Mutating a minibinder against a B12-binding domain-containing protein

The target is a B12-binding domain-containing protein from Candidatus Taylorbacteria, or possibly one domain of it: MQTKRIACFGRHDGVLGDFDYDSMAMVKTLLREEGMELVELTEKDSHEHVVASREVDAFVFSGSIGSRDHQILRYLIGQNQDPSAEKRRRIAVVLGVASPREIFFHGHWVQELRKYPFTLATYIPLLAVRFVCE

The starting design is an 81-residue minibinder: SEEFERELAALLRAFRDASPEEREAIGDRIRDLVARYFPHLSSRSLVKVKYNLQGAVADDDPRVTVSDLVESIEALARIAQ

Predicted complex (target, then binder):
Amino acid sequence: MQTKRIACFGRHDGVLGDFDYDSMAMVKTLLREEGMELVELTEKDSHEHVVASREVDAFVFSGSIGSRDHQILRYLIGQNQDPSAEKRRRIAVVLGVASPREIFFHGHWVQELRKYPFTLATYIPLLAVRFVCE
Amino acid sequence: SEEFERELAALLRAFRDASPEEREAIGDRIRDLVARYFPHLSSRSLVKVKYNLQGAVADDDPRVTVSDLVESIEALARIAQ
């Protein structure tokens, strides 16, 4: 299997971190098990730098992202729709929920994201991992 | 396991068909089912699994099977050990 470089954006799912289950932590663990290389953000790296890098093969976003990460997500979706783009990069959004309110809040978002090519929104970390590893 | 998958499928179908007042009880049964098969999962992880499964059912994505959901829970349980 070809090693891919995957960039992950977003915060932990909930108020209290739990090593047993956090959607983004689960995704990262599963990606490493698949032999993928995670592009880690440091204090020196900007999200724009990671997006511009041709060495990033796919992206995973947490459903708990700030406005800047939302702007990056929209840019990447738009890039996949550009007919002149040299390559398409898969985008997964993993929605970590800890309450019924969050399910209701995210439901419309999931349906909207499903319309875009090379894009998956899911509540299930394993499905996000499979999508970006294809 | 096949038994876990059958029990989960039945509860997810019941949840999909349930009234709003029934859904909380069925959600609790889903949490209890997962706890029986994976007793090392923390209370917070079980709650998140319950709500993530409920979200997947509400999303009604035809690409997602019960087998996919079982595999996801099994992966979580393995990683949590």

The site combines a largely nonpolar surface with several charged residues. Binder helix 3 lies against target D18, D20 and Y21, the stretch from V97 to I103, and the loop carrying Y123 and I124, and it ends near target R114. Binder helix 4 covers target M26, T29, L30, L126 and L127 and forms salt bridges with target E33 and R130. Every structure and every effect on binding described here is computed, not measured. Each candidate is made from the baseline, the best design so far, and compared with it. Mutations always refer to binder positions.

The first candidate, G55S/A75M/L76I, is expected to reduce affinity greatly. S55 settles against target Y123 and M75 against target M26 and L30, which the smaller originals only grazed, while I76 keeps the leucine's contacts with target Y21 and M26. However, binder S72 loses target L126 and binder I79 loses target L30. Helix 4 may sit less well as a result, though no single mutation can be blamed.

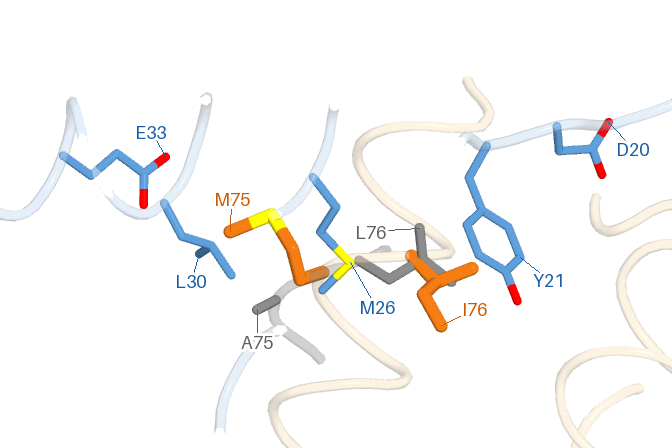
L76I and A75M are shown with old side chains in gray, new ones in orange, and target residues including Y21, M26 and L30 in blue. Only one of the repeated predictions is pictured each time, with dashes for its possible hydrogen bonds; the text goes by what most predictions agree on, which may be fewer bonds.

For N52L, a large drop in affinity is expected. The asparagine in helix 3 rests on target Y21 and hydrogen bonds both to that residue and to the backbone of target Y123. Leucine is similar in size, but its side chain cannot form hydrogen bonds, and the candidate cannot be placed reliably on the target. Those bonds probably help fix the starting arrangement.

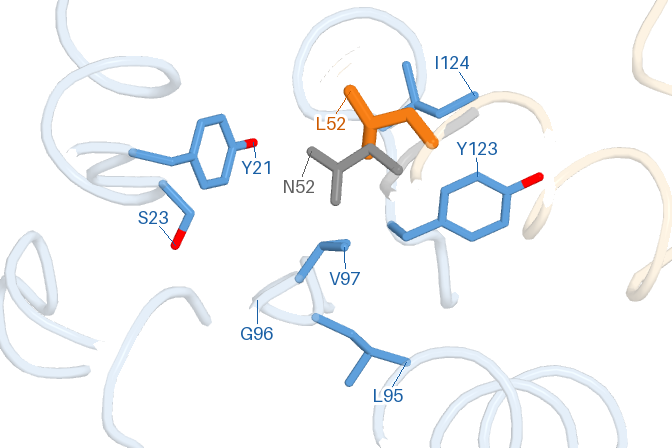
N52L is shown among target Y21, V97, Y123 and I124.

Y51Q/G55N/D68Y is also expected to reduce affinity sharply. In the baseline, Y51 spreads over target V97, A98, S99, P100 and I103, G55 lies close to target I103 and Y123, and D68 touches target L127 while pairing with target R130. The prediction gives no trustworthy arrangement for the candidate. Losing the ring at 51 or the charge at 68 could be costly, as could an asparagine at 55, but these effects cannot be separated.

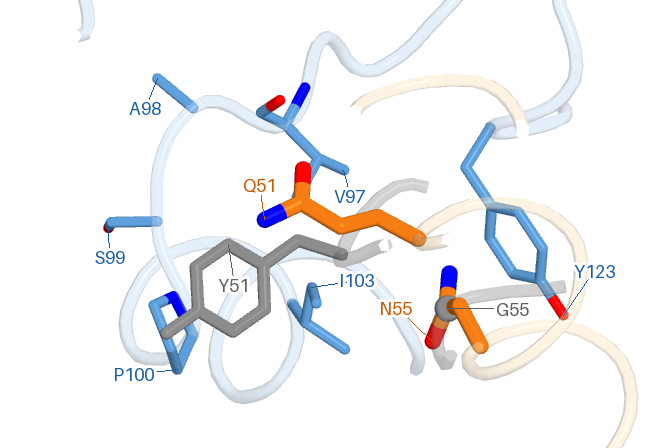
Y51Q and G55N appear beside target V97 to P100, I103 and Y123.

R44Q should leave predicted affinity about the same. The arginine in helix 3 leans on target D18, whereas glutamine only brushes target V15 and D18. That packing seems to contribute little in this arrangement, and the baseline keeps R44.

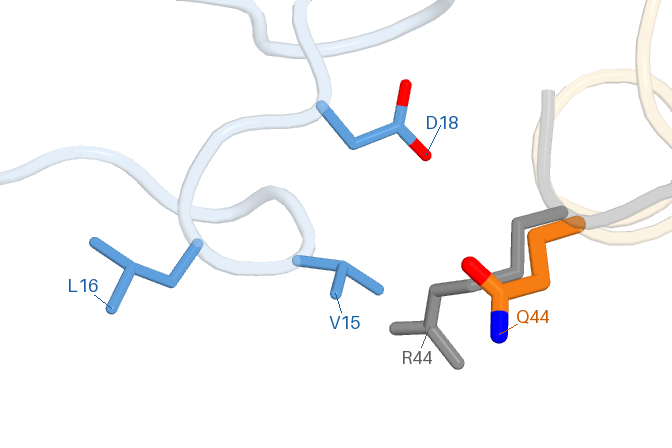
R44Q is drawn with target V15, L16 and D18.

S42Y is expected to reduce affinity. This loop serine hydrogen bonds to target D20 through both its backbone and its side chain, while tyrosine merely lies against the aspartate. Both residues carry a hydroxyl, but serine holds it close to the backbone, which probably lets the two groups grip a carboxylate together.

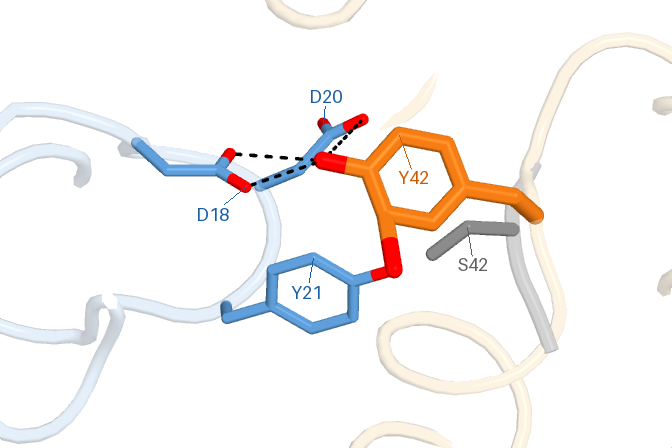
S42Y is shown near target D18, D20 and Y21.

With L41Q, expected affinity falls steeply. The loop leucine hardly reaches target D20, and glutamine makes no lasting contact. Farther away, salt bridges disappear between binder K48 and target D13 and between binder D59 and target R114. The leucine may therefore act indirectly, by supporting the binder's shape.

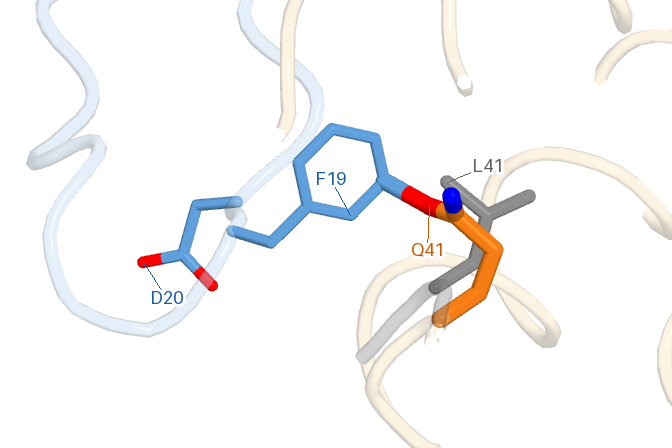
L41Q appears with target F19 and D20.

L41F/A75L/R78N is expected to reduce affinity by a wide margin. Before mutation, L41 skims target D20, A75 skims target M26 and L30, and R78 forms a salt bridge with target E33. The candidate's placement is too uncertain to read new contacts from. Neutral asparagine cannot keep the salt bridge, but the bulkier residues at 41 and 75 may share the responsibility.

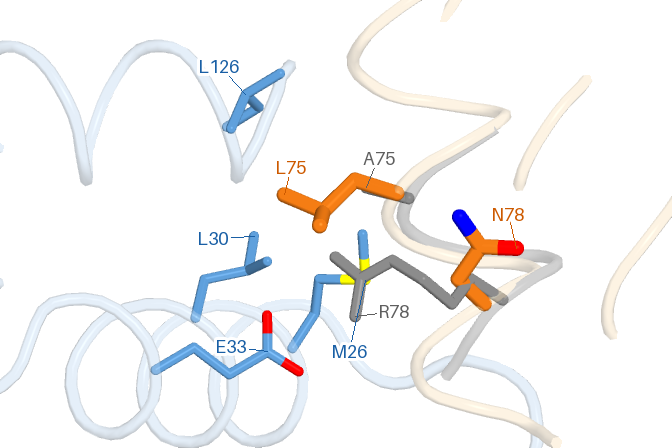
A75L and R78N are laid onto the earlier design's pose, beside target M26, L30, E33 and L126.

Affinity is expected to decline with H40G. Neither residue at this loop position holds a contact with the target, and binder R44 even gains packing on target F19, so the contacts do not explain the loss. Glycine may make the loop too flexible.

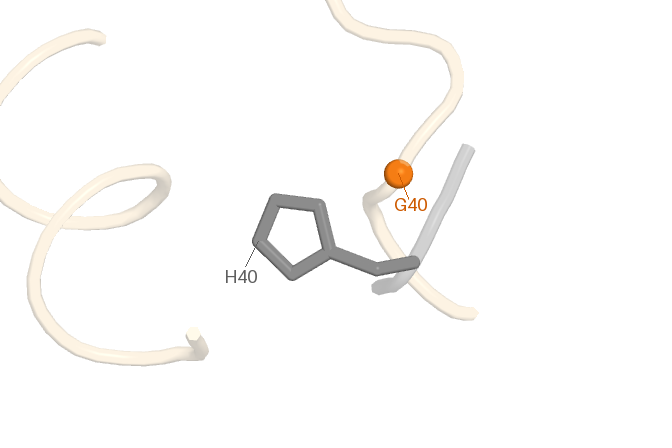
H40G is shown with no target residue close enough to draw.

L41A brings a large reduction in expected affinity. Alanine gives up the leucine's faint touch on target D20. Binder K48 again loses its salt bridge with target D13, and now packs against target F19 and hydrogen bonds to its backbone. Since both a small residue and a polar one fare badly here, leucine's particular nonpolar shape may help position the loop and the helix that follows.

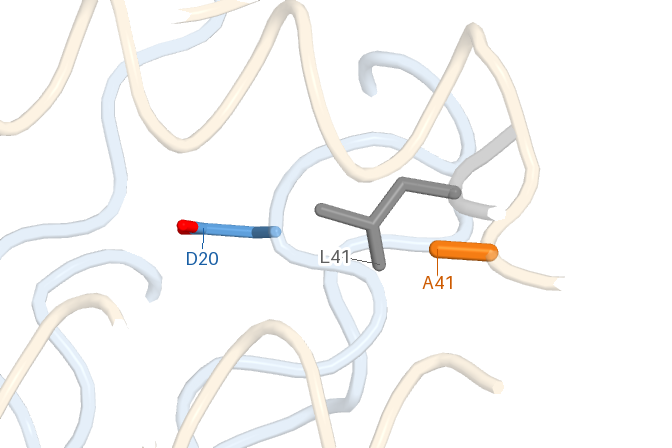
L41A is drawn next to target D20.

K48A is expected to reduce affinity. The lysine in helix 3 pairs its charge with target D13 and lays its long chain against target Y21 and A98. Alanine retains only the Y21 contact, suggesting that this position needs a side chain with more reach.

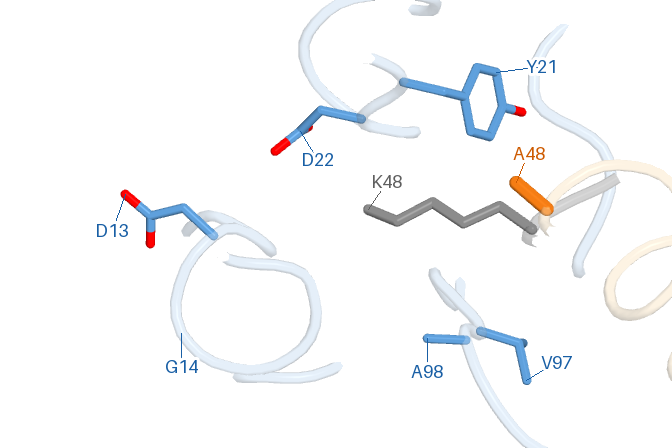
K48A is shown among target D13, Y21, D22, V97 and A98.

A severe loss of affinity is predicted for R78F. The mutation removes the salt bridge from helix 4 to target E33, and no dependable bound arrangement emerges. A phenyl ring is a poor partner for a carboxylate. The earlier candidate containing R78N also lacks this charge and fares similarly, which fits an important role for the pairing.

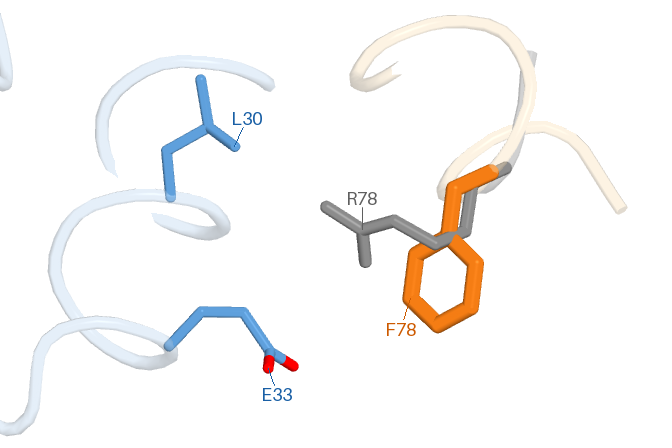
R78F appears beside target L30 and E33.

I79L makes essentially no difference to expected affinity. Either isomer rests on target T29 and L30, and binder K48 picks up a contact with target V97. This end of helix 4 seems to tolerate both nonpolar shapes. The starting design remains the baseline.

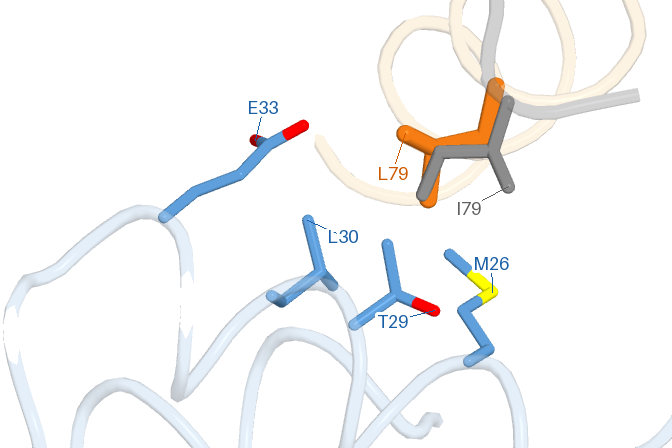
I79L is drawn with target M26, T29, L30 and E33.

N52L/G55V/A58L is expected to enhance affinity. L52 trades the asparagine's hydrogen bonds for packing on target I124. Where glycine and alanine scarcely reached the surface, V55 now meets target V97 and Y123, and L58 meets target P100 and I103. The binder also shifts, so that its K48 leaves target D13 and Y21, packs against target F19 and D22, and forms a salt bridge with the latter.

Positions 52, 55 and 58 fall on successive turns of helix 3, so the mutations plausibly build a nonpolar ridge that matches this part of the target. N52L alone is strongly unfavorable, which shows that a mutation tested singly can be a poor guide to a combination. The individual contributions here are unknown, and all three mutations pass into the new baseline.

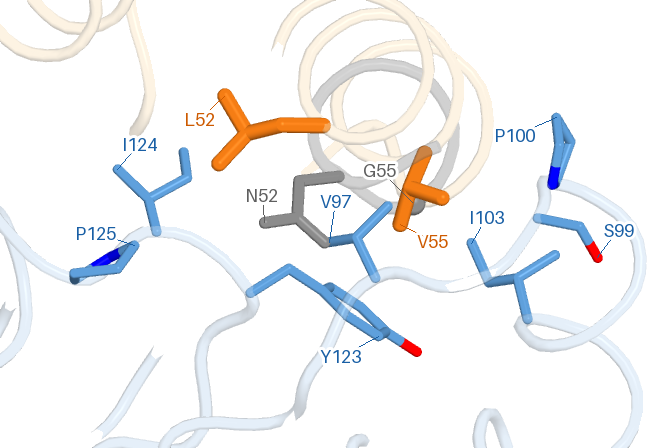
N52L and G55V are shown against target V97, P100, I103, Y123 and I124.

A18G leaves expected affinity about where it is. This loop position has no persistent target contact before or after. Binder V55 gains a contact with target P100 without evident benefit, and the mutation is not kept.

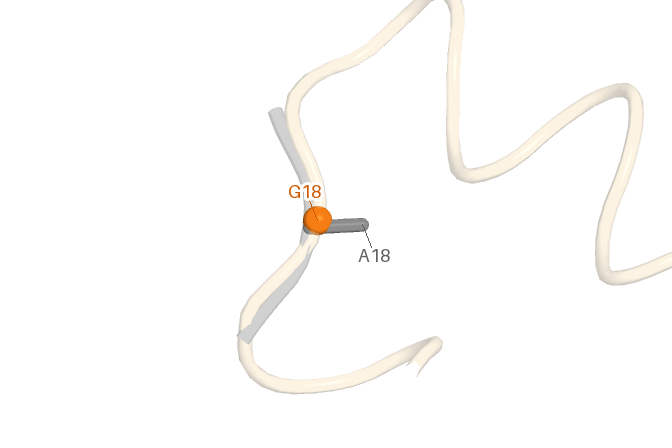
A18G is shown without target residues, as none lies near enough.

D59F is expected to reduce affinity greatly. In the current baseline, this helix 3 aspartate lies against target I103 and Y123 and forms a salt bridge with target R114. Phenylalanine instead contacts target I103 and F104. Binder Y51 and V55 gain packing on target I103, but binder K48 exchanges target D22 for Y21 and binder Q54 loses target P100. The added nonpolar contact apparently cannot make up for the lost charge pairing.

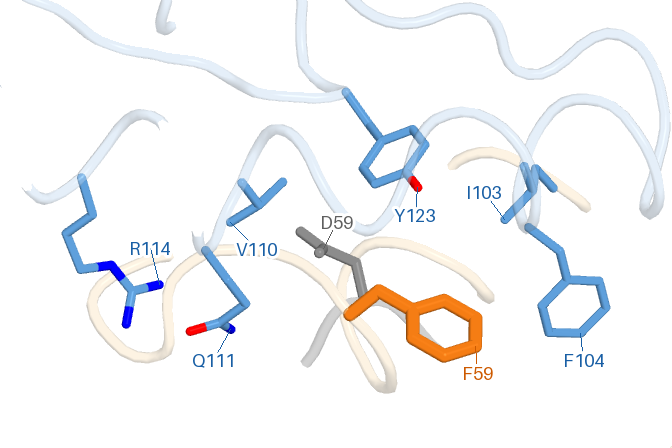
D59F appears among target I103, F104, R114 and Y123.

With K48Y, affinity is expected to rise. The lysine's packing and salt bridge with target D22 go, but tyrosine keeps the contact with target F19, adds target V97 and hydrogen bonds to target S23. Binder V47 also reaches target F19, and binder V55 gains target I103 as binder D59 loses it. A ring tipped with a hydroxyl seems well suited to this mixed surface, and it offers the reach that alanine lacks. K48Y joins the baseline.

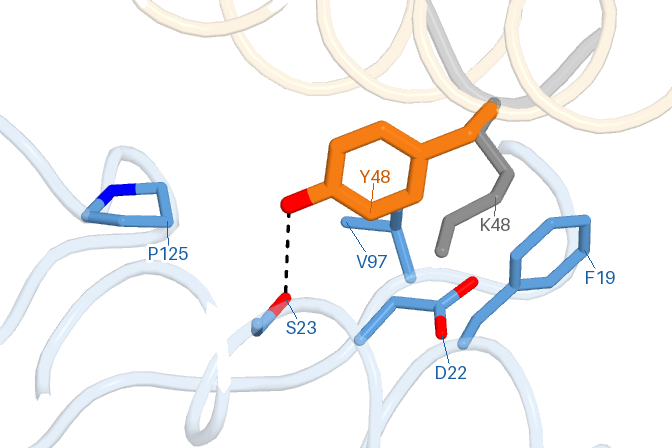
K48Y is drawn with target F19, D22, S23 and V97.

R44Y/E71M/A75L is expected to reduce affinity. In this baseline, R44 packs against target D18, hydrogen bonds to its backbone and forms a salt bridge with target D22. Tyrosine replaces all this with packing on target F19. M71 loses the glutamate's salt bridge to target R130 and finds no stable partner, while L75 gains packing on target M26, T29 and L30. Among other changes, binder D61 loses its salt bridge with target R114. The lost polar interactions probably outweigh the new packing, although no mutation is tested alone.

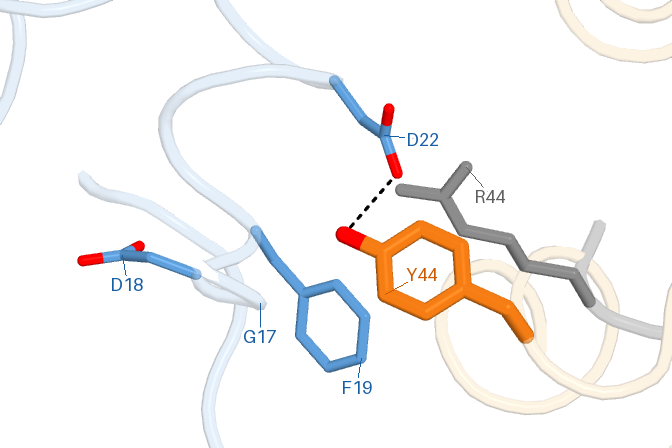
R44Y is shown beside target G17, D18, F19 and D22.

For R44T/L58A/L69V, the expected reduction in affinity is large. T44 keeps the contacts with target D18 and adds target F19, but lacks the salt bridge to target D22. A58 no longer reaches target P100 and I103, and V69 in helix 4 falls short of target I124. Binder Y48 also leaves target F19 and S23 for Y21, and binder Y51 loses target F19. Shortening these side chains probably loosens the interface in several places, with each mutation's share unresolved.

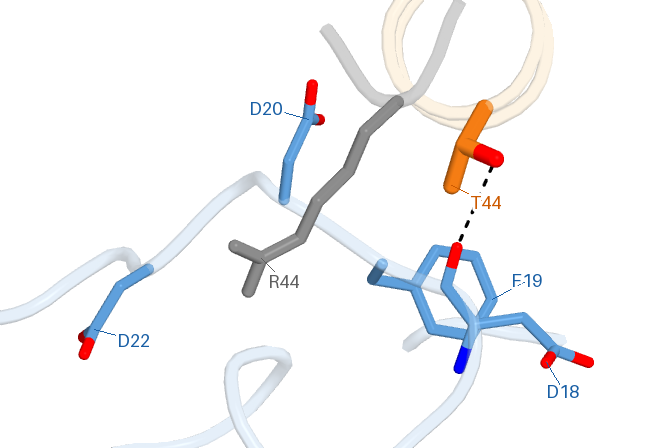
R44T appears with target D18, F19, D20 and D22.

The best design overall carries K48Y/N52L/G55V/A58L. Its interface is predicted with confidence, and its expected affinity is far higher than that of the starting design.

Its sequence is: SEEFERELAALLRAFRDASPEEREAIGDRIRDLVARYFPHLSSRSLVYVKYLLQVAVLDDDPRVTVSDLVESIEALARIAQ

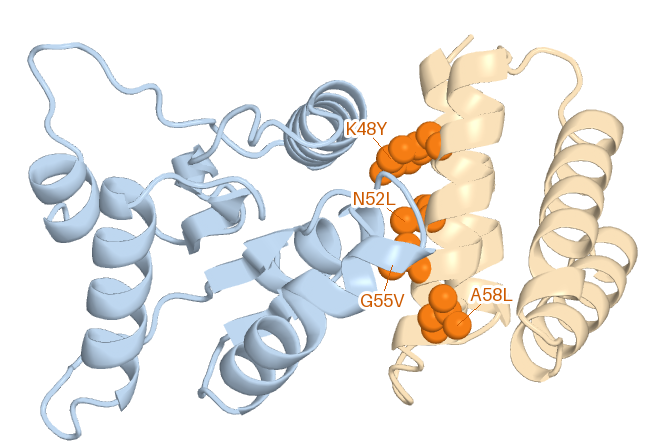
The whole final complex is shown with the target in pale blue, the binder in pale orange, and the side chains that differ from the start as orange spheres.

The predictions favor a binder that presents a broad aromatic and aliphatic face on helix 3. Tyrosine at 48 covers target F19 and V97 and hydrogen bonds to target S23, while tyrosine at 51 lies over target F19 and A98 to P100. Binder L52, V55 and L58, favored as a group, fit the surface formed by target V97, P100, I103, Y123 and I124. Helix 4 extends the nonpolar contact, with L69 on target I124, L76 on target M26, and isoleucine or leucine at 79 on target T29 and L30.

Around this core, the predictions favor complementary charges: binder R44 with target D22, binder D59 and D61 with target R114, binder D68 and E71 with target R130, and binder R78 with target E33. Single mutations support D59 and R78 most directly, whereas R44 tolerates glutamine in the starting arrangement. Binder H40, L41 and S42, tested only in that arrangement, also look worth keeping, even though the first two have little or no contact with the target. The changes to avoid are disturbing that loop, shortening the side chains that reach the core, and exchanging the salt bridges at 59 and 78 for nonpolar bulk.